The binder, an antibody Fv, covered a surface made of a partly hydrophobic helix, a neighbouring strand and loops bearing charged side chains. That surface belonged to a ubiquitin-like protease family profile domain-containing protein from Acereae, possibly a single domain of it. Every structure and every statement about binding here came from computational prediction rather than measurement.

Target sequence: MQLLIPCCVGEPDGHWILCKVNLLDRHIGIFDPTATKKNKKNPFERFRQVMPLRRLLPSIMNRCGFYLSRSEKPRGSMFTVGVSSNPKIPQQVDDCSCGVFIAKYAETAIVKKADWNWGQKEMADYRKELAFQIYINSVVFKSPMQQ

Starting design: VH: EVQLQESGPSLVKPSQTLSLTCSVTGDYVDYYDWSWIRKFPGNKLEYMGYIDVEGETSYHPSLKSRISITRDTSKNQYYLQLNSVTTEDTATYYCASRPPQVWGAGTTVTVSS VL: DIVLTQSPATLSVTPGDSVSLSCRASQSVGNDLHWYQQKSHESPRLLIKYARRLASGIPSRFSGSGSGTDFTLSINSVETEDFGMYFCQQLYDDPLTFGGGTKLEIK

Predicted starting complex, target first:
Amino acid sequence: MQLLIPCCVGEPDGHWILCKVNLLDRHIGIFDPTATKKNKKNPFERFRQVMPLRRLLPSIMNRCGFYLSRSEKPRGSMFTVGVSSNPKIPQQVDDCSCGVFIAKYAETAIVKKADWNWGQKEMADYRKELAFQIYINSVVFKSPMQQ
Amino acid sequence: EVQLQESGPSLVKPSQTLSLTCSVTGDYVDYYDWSWIRKFPGNKLEYMGYIDVEGETSYHPSLKSRISITRDTSKNQYYLQLNSVTTEDTATYYCASRPPQVWGAGTTVTVSS
Amino acid sequence: DIVLTQSPATLSVTPGDSVSLSCRASQSVGNDLHWYQQKSHESPRLLIKYARRLASGIPSRFSGSGSGTDFTLSINSVETEDFGMYFCQQLYDDPLTFGGGTKLEIK
């Protein structure tokens, strides 16, 4: 049982990361397109802005009836956090693709047999594919649901 | 690939301070929570404590008065300091992630005169 | 402190046998129990997370069951590489504690 939370961190010029929350492991995995040592500028700042999730998630789960629906005693302990330690997760080489990267991270993470063998060179085509998918679905959205 | 390597003395005299280093490679020490765990003669394991991504620590209550866990992000290392050791502190010491999935090779420390 | 009692202390088996190792907690730990394997001259290796969930890279012949106070690690068709020590660990309450271990040895 997992949540995928896109987070914009690092004011004022935000940086996008993806938080993959495993509710059963009580773990928050951070997928950061600039996690390499080359992009060390303010790595703690990115962590800091998502740290409230460690404390908030237990409370949210309790208030939403997660434990009651499972006949379990509520657990108030904080979630653990880690930046993804898979050295094969794709990393951006520019300063402007983080949003596209986290979209592709989320798409990849949904599939059980996901292929993480992609990178910066695929992003130009992926941007076009995303724009196309948004356009197609916005036409469907314009059909009022009162129909 | 994340790798952990313990280093430090193999022999410490009673009443002295045991100082161990864990060197982290393949990841950043401030990106995860890290643990110290020891195995006594007779195969008893004790979870000594951890340091989290924010640098906050939690210690086993029986050790709280004499244990310290710290880190150095510039060296990508974290440390165990155990004061006032006795022969009962003779053990193999492991660094590990939190929860303990990645473990170091372990270092055996003997406390003896 | 939550005490974890593992039984048997030693289990002698022939490769190909199926075995079950027990871990009993002194109070309920819900599903907050991990299982570790430690072979001679090696570091511990995480096998099972949260009572039942197989850790990454662990063969499917390993499985875990139980909740609350009674937990079982099962090995279907023991292989020669499986001999060694097995430990349970609770993550429910501080201080975190380990069981005393079960030694799995060749008959």
């Amino acid at each position: 049982m997992q949540l995928l939370i896109p987070c914009c961190v690092g004011e004022p010029d935000g940086h996008w990361i993806l938080c993959k929350v495993n509710l059963l492991d009580r773990h928050i995995g951070i997928f950061d397109p600039t996690a390499t040592k080359k992009n060390k500028k303010n790595p703690f700042e990115r962590f800091r802005q998502v740290m409230p999730l460690r404390r908030l998630l237990p409370s949210i789960m309790n208030r939403c009836g997660f434990y009651l629906s499972r006949s379990e005693k509520p657990r108030g302990s904080m979630f653990t956090v880690g930046v993804s330690s898979n050295p094969k997760i794709p990393q951006q080489v520019d300063d402007c693709s983080c949003g596209v990267f986290i979209a592709k991270y989320a798409e990849t993470a949904i599939v059980k047999k996901a292929d993480w063998n992609w990178g910066q060179k695929e992003m130009a085509d992926y941007r076009k594919e995303l724009a196309f998918q948004i356009y197609i679905n916005s036409v469907v959205f314009k059909s009022p649901m009162q129909q | 690939e994340v790798q952990l390597q313990e280093s430090g003395p193999s022999l410490v005299k009673p009443s002295q301070t045991l100082s161990l280093t864990c060197s982290v490679t393949g990841d950043y020490v401030d990106y995860y929570d890290w643990s110290w765990i020891r195995k006594f003669p007779g195969n008893k394991l004790e979870y000594m404590g951890y340091i989290d991504v924010e640098g906050e620590t939690s210690y086993h209550p029986s050790l709280k008065s004499r244990i310290s866990i710290t880190r150095d992000t510039s060296k990508n290392q974290y440390y165990l300091q155990l004061n006032s050791v006795t022969t009962e502190d003779t053990a193999t010491y492991y660094c590990a992630s939190r929860p303990p999935q990645v473990w170091g090779a372990g270092t055996t420390v003997t406390v003896s005169s | 402190d939550i005490v974890l009692t593992q039984s048997p202390a030693t289990l002698s088996v022939t490769p190909g046998d199926s075995v079950s190792l027990s871990c009993r907690a002194s109070q309920s730990v819900g599903n907050d129990l991990h299982w570790y394997q430690q072979k001679s001259h090696e570091s511990p290796r995480l096998l099972i997370k949260y009572a039942r969930r197989l850790a990454s890279g662990i063969p499917s012949r390993f499985s875990g069951s139980g909740s609350g106070t009674d937990f079982t690690l099962s090995i279907n068709s023991v292989e020669t590489e499986d001999f060694g020590m097995y430990f349970c660990q609770q993550l429910y309450d501080d201080p975190l504690t380990f069981g005393g271990g079960t030694k799995l040895e060749i008959k």

Binder residues carry H: for the heavy chain or L: for the light chain, and residues without a prefix are the target's. Numbering is sequential along each chain. Each trial was made from and compared with the reference, the best design up to that point.

At the start, CDR-H1 lay against the strand around Val83, and CDR-H2 met the helix at Met51 and Arg54. The light chain formed salt bridges with Asp25 and Arg75.

Trial 1 changed H:tyrosine 28 to isoleucine and H:arginine 98 to proline. With both in place, the binder was predicted to bind far more loosely. H:Tyr28, in CDR-H1, had only grazed Ala35 and Thr36, and H:Arg98, in CDR-H3, had only grazed Thr80. The variant could not be placed reliably on the target. Such faint contacts did not explain the loss, although either replacement might have altered the shape of its loop.

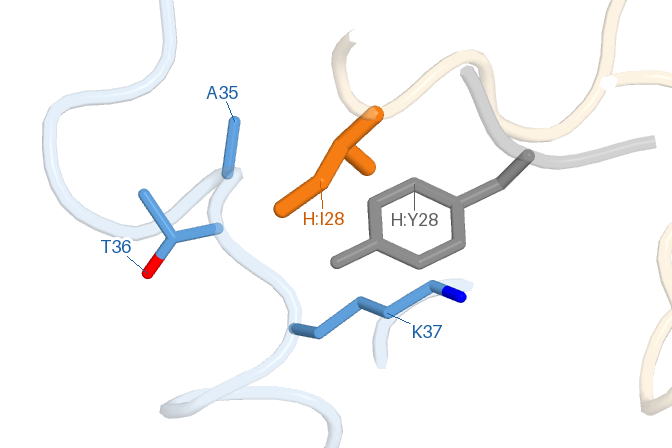
H:tyrosine 28 to isoleucine, laid onto the earlier pose near Ala35, Thr36 and Lys37, with the old side chain gray, the new one orange and target residues blue. The close-ups each come from a single predicted structure, whose polar contacts are dashed; a bond that most other predictions lack is treated as absent in the text.

Trial 2 changed H:tyrosine 31 to valine and L:aspartate 32 to glycine: predicted binding deteriorated sharply versus the reference. H:Tyr31 had rested against Pro43, Phe47 and Val83, with a backbone-to-backbone hydrogen bond to Val83. L:Asp32, in CDR-L1, had formed the salt bridge with Arg75. No trustworthy binding arrangement emerged. Valine lacks the reach of an aromatic ring and glycine has no charge to offer, so either loss could have been responsible.

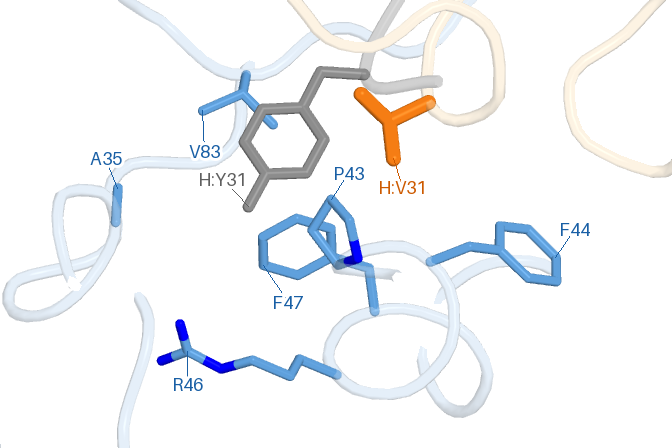
H:tyrosine 31 to valine, with target residues including Pro43, Phe47 and Val83.

In trial 3, H:valine 53 to isoleucine was likely an improvement in predicted binding. This CDR-H2 side chain had leaned on Met51, and as isoleucine it met Pro43 and Val81 instead. The extra carbon plausibly filled the hydrophobic space between helix and strand better. H:Asp30 also gained contact with Pro43. The gain came despite L:Arg52 approaching the like-charged Arg70, H:Tyr31 leaving Phe47 and H:Asp52 losing its salt bridge with Arg54. This variant became the reference.

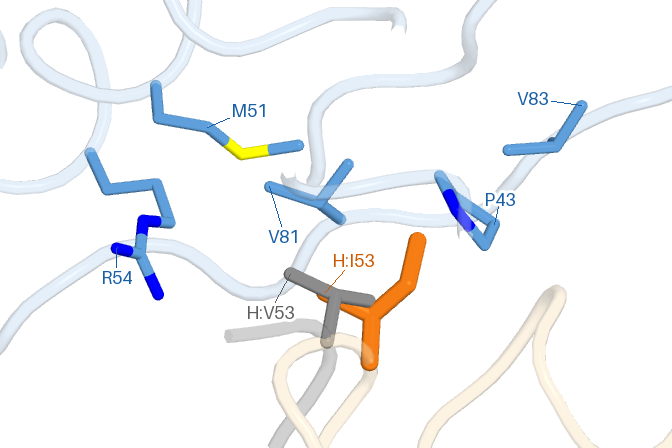
H:valine 53 to isoleucine, with target residues including Pro43, Met51 and Val81.

Trial 4 changed H:isoleucine 53 to asparagine and H:arginine 98 to histidine. The resulting binder was expected to hold the target far more loosely. H:Ile53 had sat against Pro43 and Val81, while H:Arg98 had just brushed Thr80, and the variant found no dependable position. A polar amide would be a poor match for those hydrophobic neighbours, but its effect could not be separated from that of the histidine.

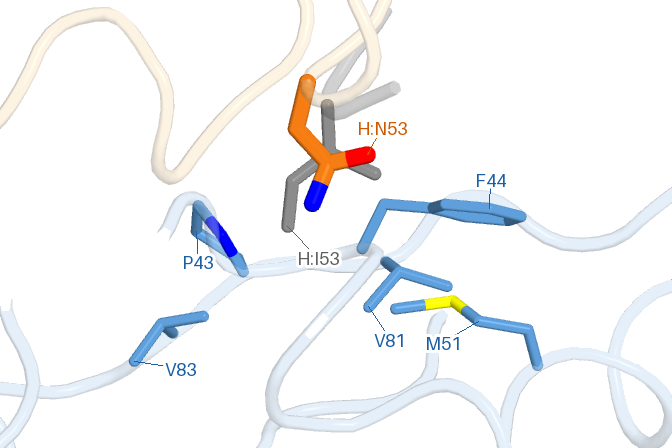
H:isoleucine 53 to asparagine, laid onto the earlier pose near Pro43, Met51 and Val81.

Trial 5 changed H:proline 99 to arginine: computed binding held about steady. The CDR-H3 proline had made no lasting contact. Arginine reached Arg26 and Thr80 and hydrogen-bonded to the backbone of Asp25 and Arg26, while H:Arg98 settled against Thr80. Meanwhile L:Asn31 lost a hydrogen bond to Glu72, L:Tyr50 left Leu24, and L:Arg52 moved away from Arg70. Gains and losses may have cancelled, and the reference was kept.

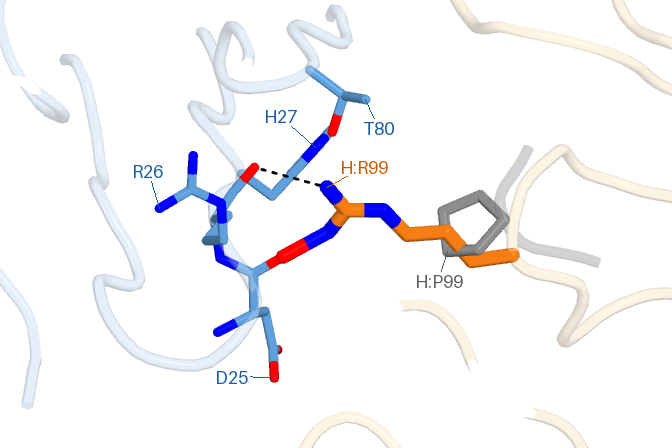
H:proline 99 to arginine, with Asp25, Arg26, His27 and Thr80.

In trial 6, H:glutamate 54 to glutamine together with H:arginine 98 to lysine was likely a large setback for predicted binding. H:Glu54, in CDR-H2, had touched Phe44 and formed a salt bridge with Arg54, which neutral glutamine could not keep. H:Arg98 had only skimmed Thr80. The variant's placement was too uncertain to read contacts from. Every variant lacking H:Arg98 had now fared badly, even with its charge preserved. That suggested a structural role for the arginine, though it had never been replaced alone.

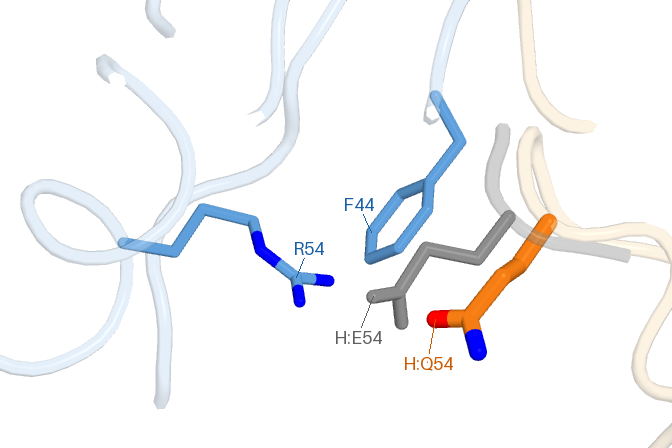
H:glutamate 54 to glutamine, with Phe44 and Arg54.

Trial 7 changed H:aspartate 33 to glutamate and H:glutamate 54 to isoleucine. Once these were introduced, the binder was predicted to bind more tightly. H:Asp33, in CDR-H1, had hardly reached Thr80 and Val81, whereas the longer glutamate lay against both and hydrogen-bonded to the Val81 backbone. H:Ile54 gave up Phe44 and the Arg54 salt bridge to sit against Phe47, Arg48 and Met51, a helix face suited to a nonpolar side chain.

The binder shifted on the target. H:Asp52 regained its salt bridge with Arg54, H:Ile53 reached Phe47, and H:Asp30 moved from Pro43 to Phe44. H:Tyr31 lost Pro43, and L:Asn31 lost its bond to Glu72. Neither replacement could be credited alone, and both were carried into the new reference. A charge at H:54 was apparently dispensable, at least alongside H:Glu33.

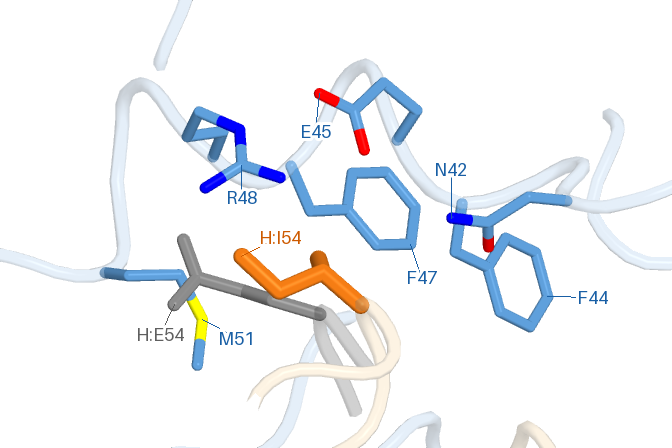
H:glutamate 54 to isoleucine, with the old binder laid onto the new pose near Phe44, Phe47, Arg48 and Met51.

Trial 8 changed H:glutamate 33 to proline: modelled binding stayed about level with the reference. Proline kept the contact with Thr80 but lost Val81 and its backbone hydrogen bond. H:Tyr32 gained contact with Thr80 as H:Arg98 lost it, and L:Asp32 reached Ser77 and bonded to its backbone. The glutamate's hydrogen bond therefore seemed replaceable, perhaps because other residues compensated. H:Glu33 was retained.

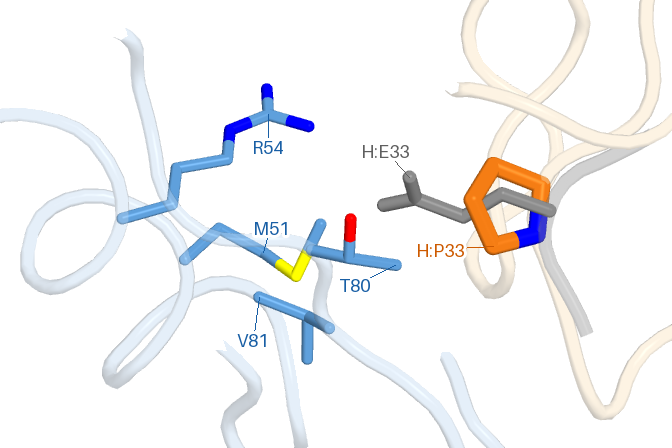
H:glutamate 33 to proline, with Met51, Arg54, Thr80 and Val81.

In trial 9, L:lysine 49 to arginine was likely a wash for predicted binding. This framework position formed a salt bridge with Asp25 before and after, so either positive side chain appeared to serve. The lysine stayed.

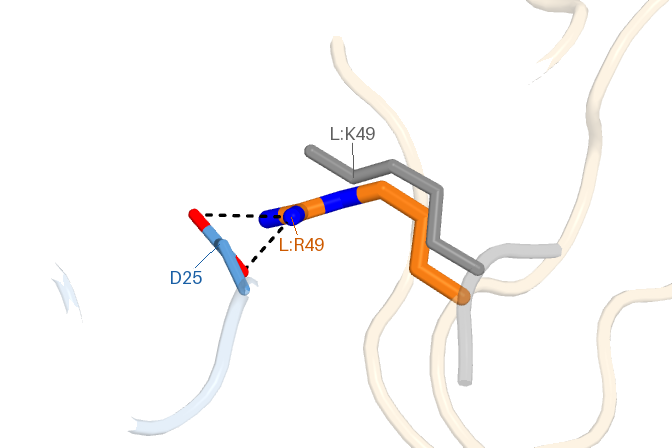
L:lysine 49 to arginine, with Asp25.

Trial 10 changed L:arginine 53 to histidine. The variant was expected to bind much as before. In CDR-L2, the arginine had rested on Leu24, hydrogen-bonded to its backbone and formed a salt bridge with Asp25. Histidine made only a glancing contact with Leu24. Those interactions evidently added little, possibly because L:Lys49 also paired with Asp25. The reference was unchanged.

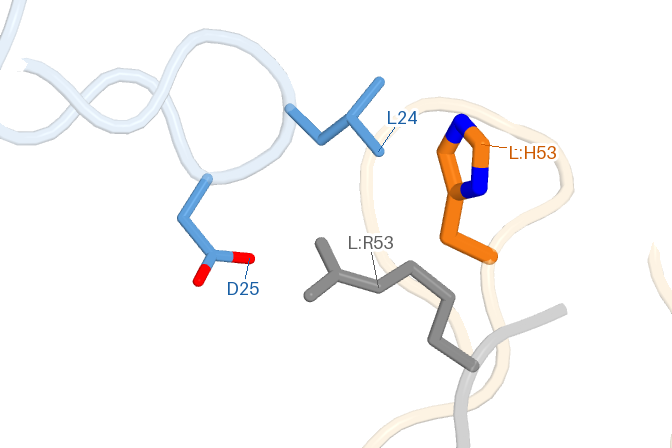
L:arginine 53 to histidine, with Leu24 and Asp25.

Trial 11 changed H:proline 99 to arginine and L:leucine 54 to serine: predicted binding remained about the same. Where proline had grazed Thr80, arginine lay against it and hydrogen-bonded to the backbone of Asp25, Arg26 and Met78. H:Tyr32 gained a hydrogen bond to Ser85, and H:Arg98 gained one to the Phe79 backbone. However, H:Arg99 sat near the positive Arg26, and L:Lys49 lost its salt bridge with Asp25, which may have offset the gains. Position L:54, in CDR-L2, made no consistent contact in either form. Neither replacement was kept.

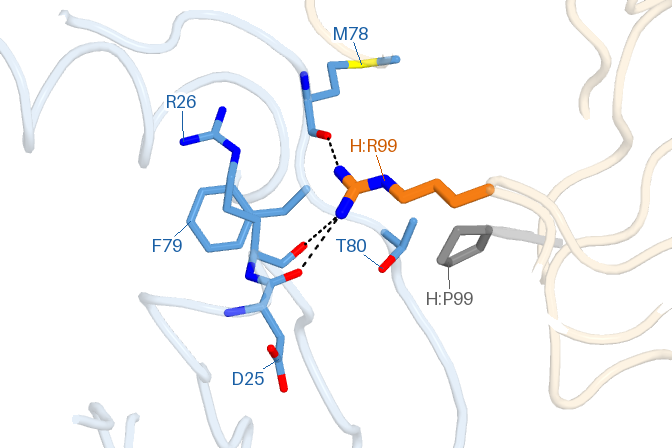
H:proline 99 to arginine, with target residues including Asp25, Arg26, Met78 and Thr80.

In trial 12, H:aspartate 52 to proline was likely a major setback for predicted binding. The aspartate had touched Met51 and paired with Arg54, whereas proline scarcely reached Arg54. H:Ile53 and H:Ile54 both lost Phe47, and H:Glu56 lost a salt bridge with Arg48. New contacts from H:Tyr32 to His27 and from L:Tyr50 to Leu24 did not compensate. Trial 3 had improved while losing the H:Asp52 salt bridge, so charge was probably only part of the explanation. The rigid proline may have distorted CDR-H2 and loosened its fit along the helix.

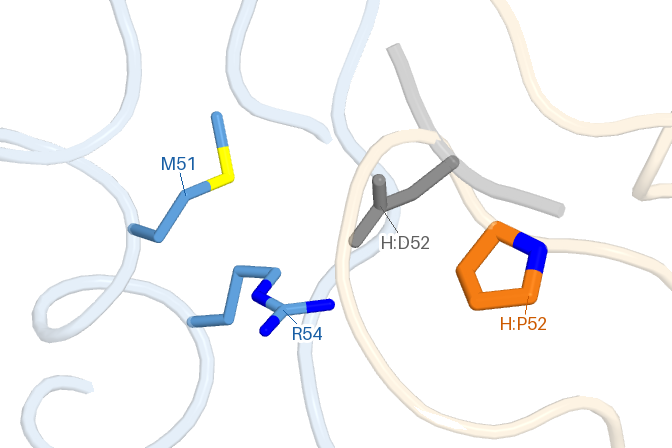
H:aspartate 52 to proline, with Met51 and Arg54.

Trial 13 changed L:leucine 33 to valine and L:alanine 55 to valine. With these in place, the binder was predicted to bind about as before. Neither position, in CDR-L1 and CDR-L2 respectively, contacted the target consistently before or after. The modest size changes seemed to be tolerated, and the reference stood.

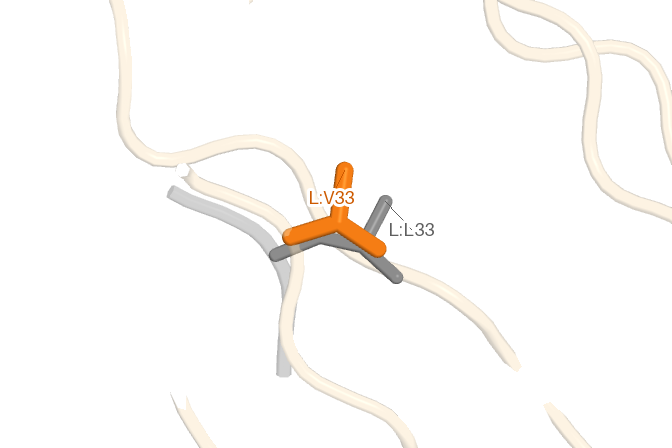
L:leucine 33 to valine, with no target residue close enough to be drawn.

Trial 14 changed H:aspartate 30 to glutamate and H:isoleucine 54 to glutamate: computed binding deteriorated versus the reference. H:Asp30 had paired with Lys38 and touched Phe44, while the longer glutamate met Pro43 instead. H:Glu54 recovered Phe44 and the Arg54 salt bridge and kept Met51, but gave up Phe47 and Arg48.

The binder shifted, with H:Tyr28 reaching Thr36 and L:Asn31 bonding to Glu72. H:Ile53 lost Phe47, H:Glu56 lost its salt bridge with Arg48, and L:Arg53 lost its bond to the Leu24 backbone. The result fitted a preference for a nonpolar residue at H:54, although the lost pairing with Lys38 could also have accounted for it. Neither replacement was kept.

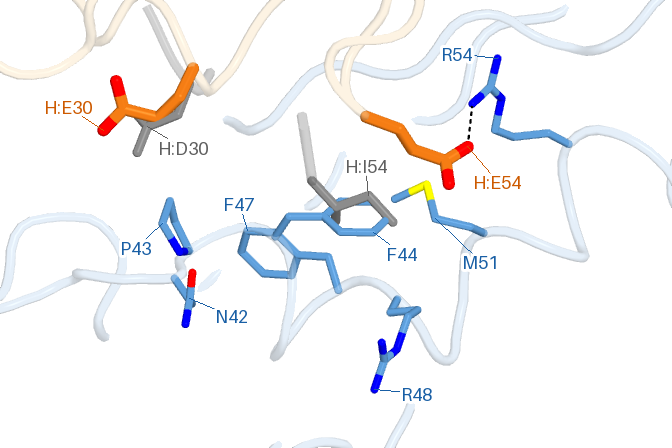
H:isoleucine 54 to glutamate and H:aspartate 30 to glutamate, with target residues including Pro43, Phe44, Phe47, Met51 and Arg54.

The best design overall came from trial 7 and carried H:valine 53 to isoleucine, H:aspartate 33 to glutamate and H:glutamate 54 to isoleucine. It was predicted to bind far better than the starting design, with moderate confidence in the modelled interface.

Final design: VH: EVQLQESGPSLVKPSQTLSLTCSVTGDYVDYYEWSWIRKFPGNKLEYMGYIDIIGETSYHPSLKSRISITRDTSKNQYYLQLNSVTTEDTATYYCASRPPQVWGAGTTVTVSS VL: DIVLTQSPATLSVTPGDSVSLSCRASQSVGNDLHWYQQKSHESPRLLIKYARRLASGIPSRFSGSGSGTDFTLSINSVETEDFGMYFCQQLYDDPLTFGGGTKLEIK

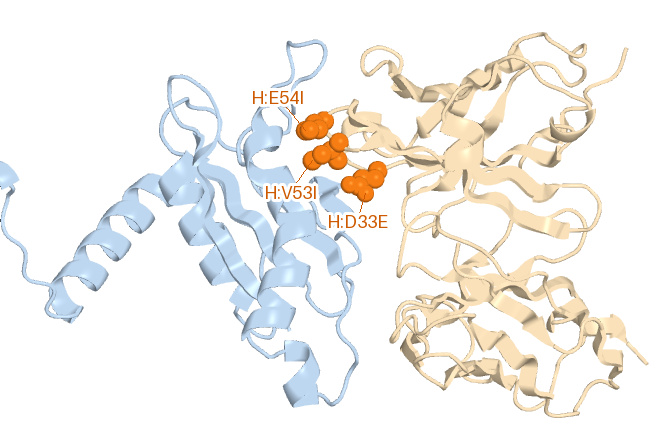
The whole final complex, with the target pale blue, the binder pale orange and the side chains that differ from the start shown as orange spheres.

On this target, the predictions favored a hydrophobic CDR-H2 tip flanked by acidic residues. H:Ile53 and H:Ile54 together covered Phe47, Met51 and Val81, with the clearest evidence for isoleucine at H:53. On either side, H:Asp52 paired with Arg54 and H:Glu56 with Arg48. In CDR-H1, the favored design placed H:Asp30 by Lys38 and the aromatic H:Tyr31 against Phe44, Val83 and Ser85. Glutamate or proline served about equally at H:33, beside Thr80. The light chain offered an acid, L:Asp32, to Arg75, and L:Tyr50 and a positive residue at L:49 to Asp25, while the arginine at L:53 appeared optional.

The predictions argued most directly against proline at H:52. From paired replacements only, they also cautioned against replacing H:Arg98, putting polar residues at H:53 or H:54, and trimming H:Tyr31 and L:Asp32. Extra backbone hydrogen bonds from an arginine at H:99 brought no predicted benefit, and the gains came instead from replacements that appeared to improve the fit against the helix and its neighbouring strand.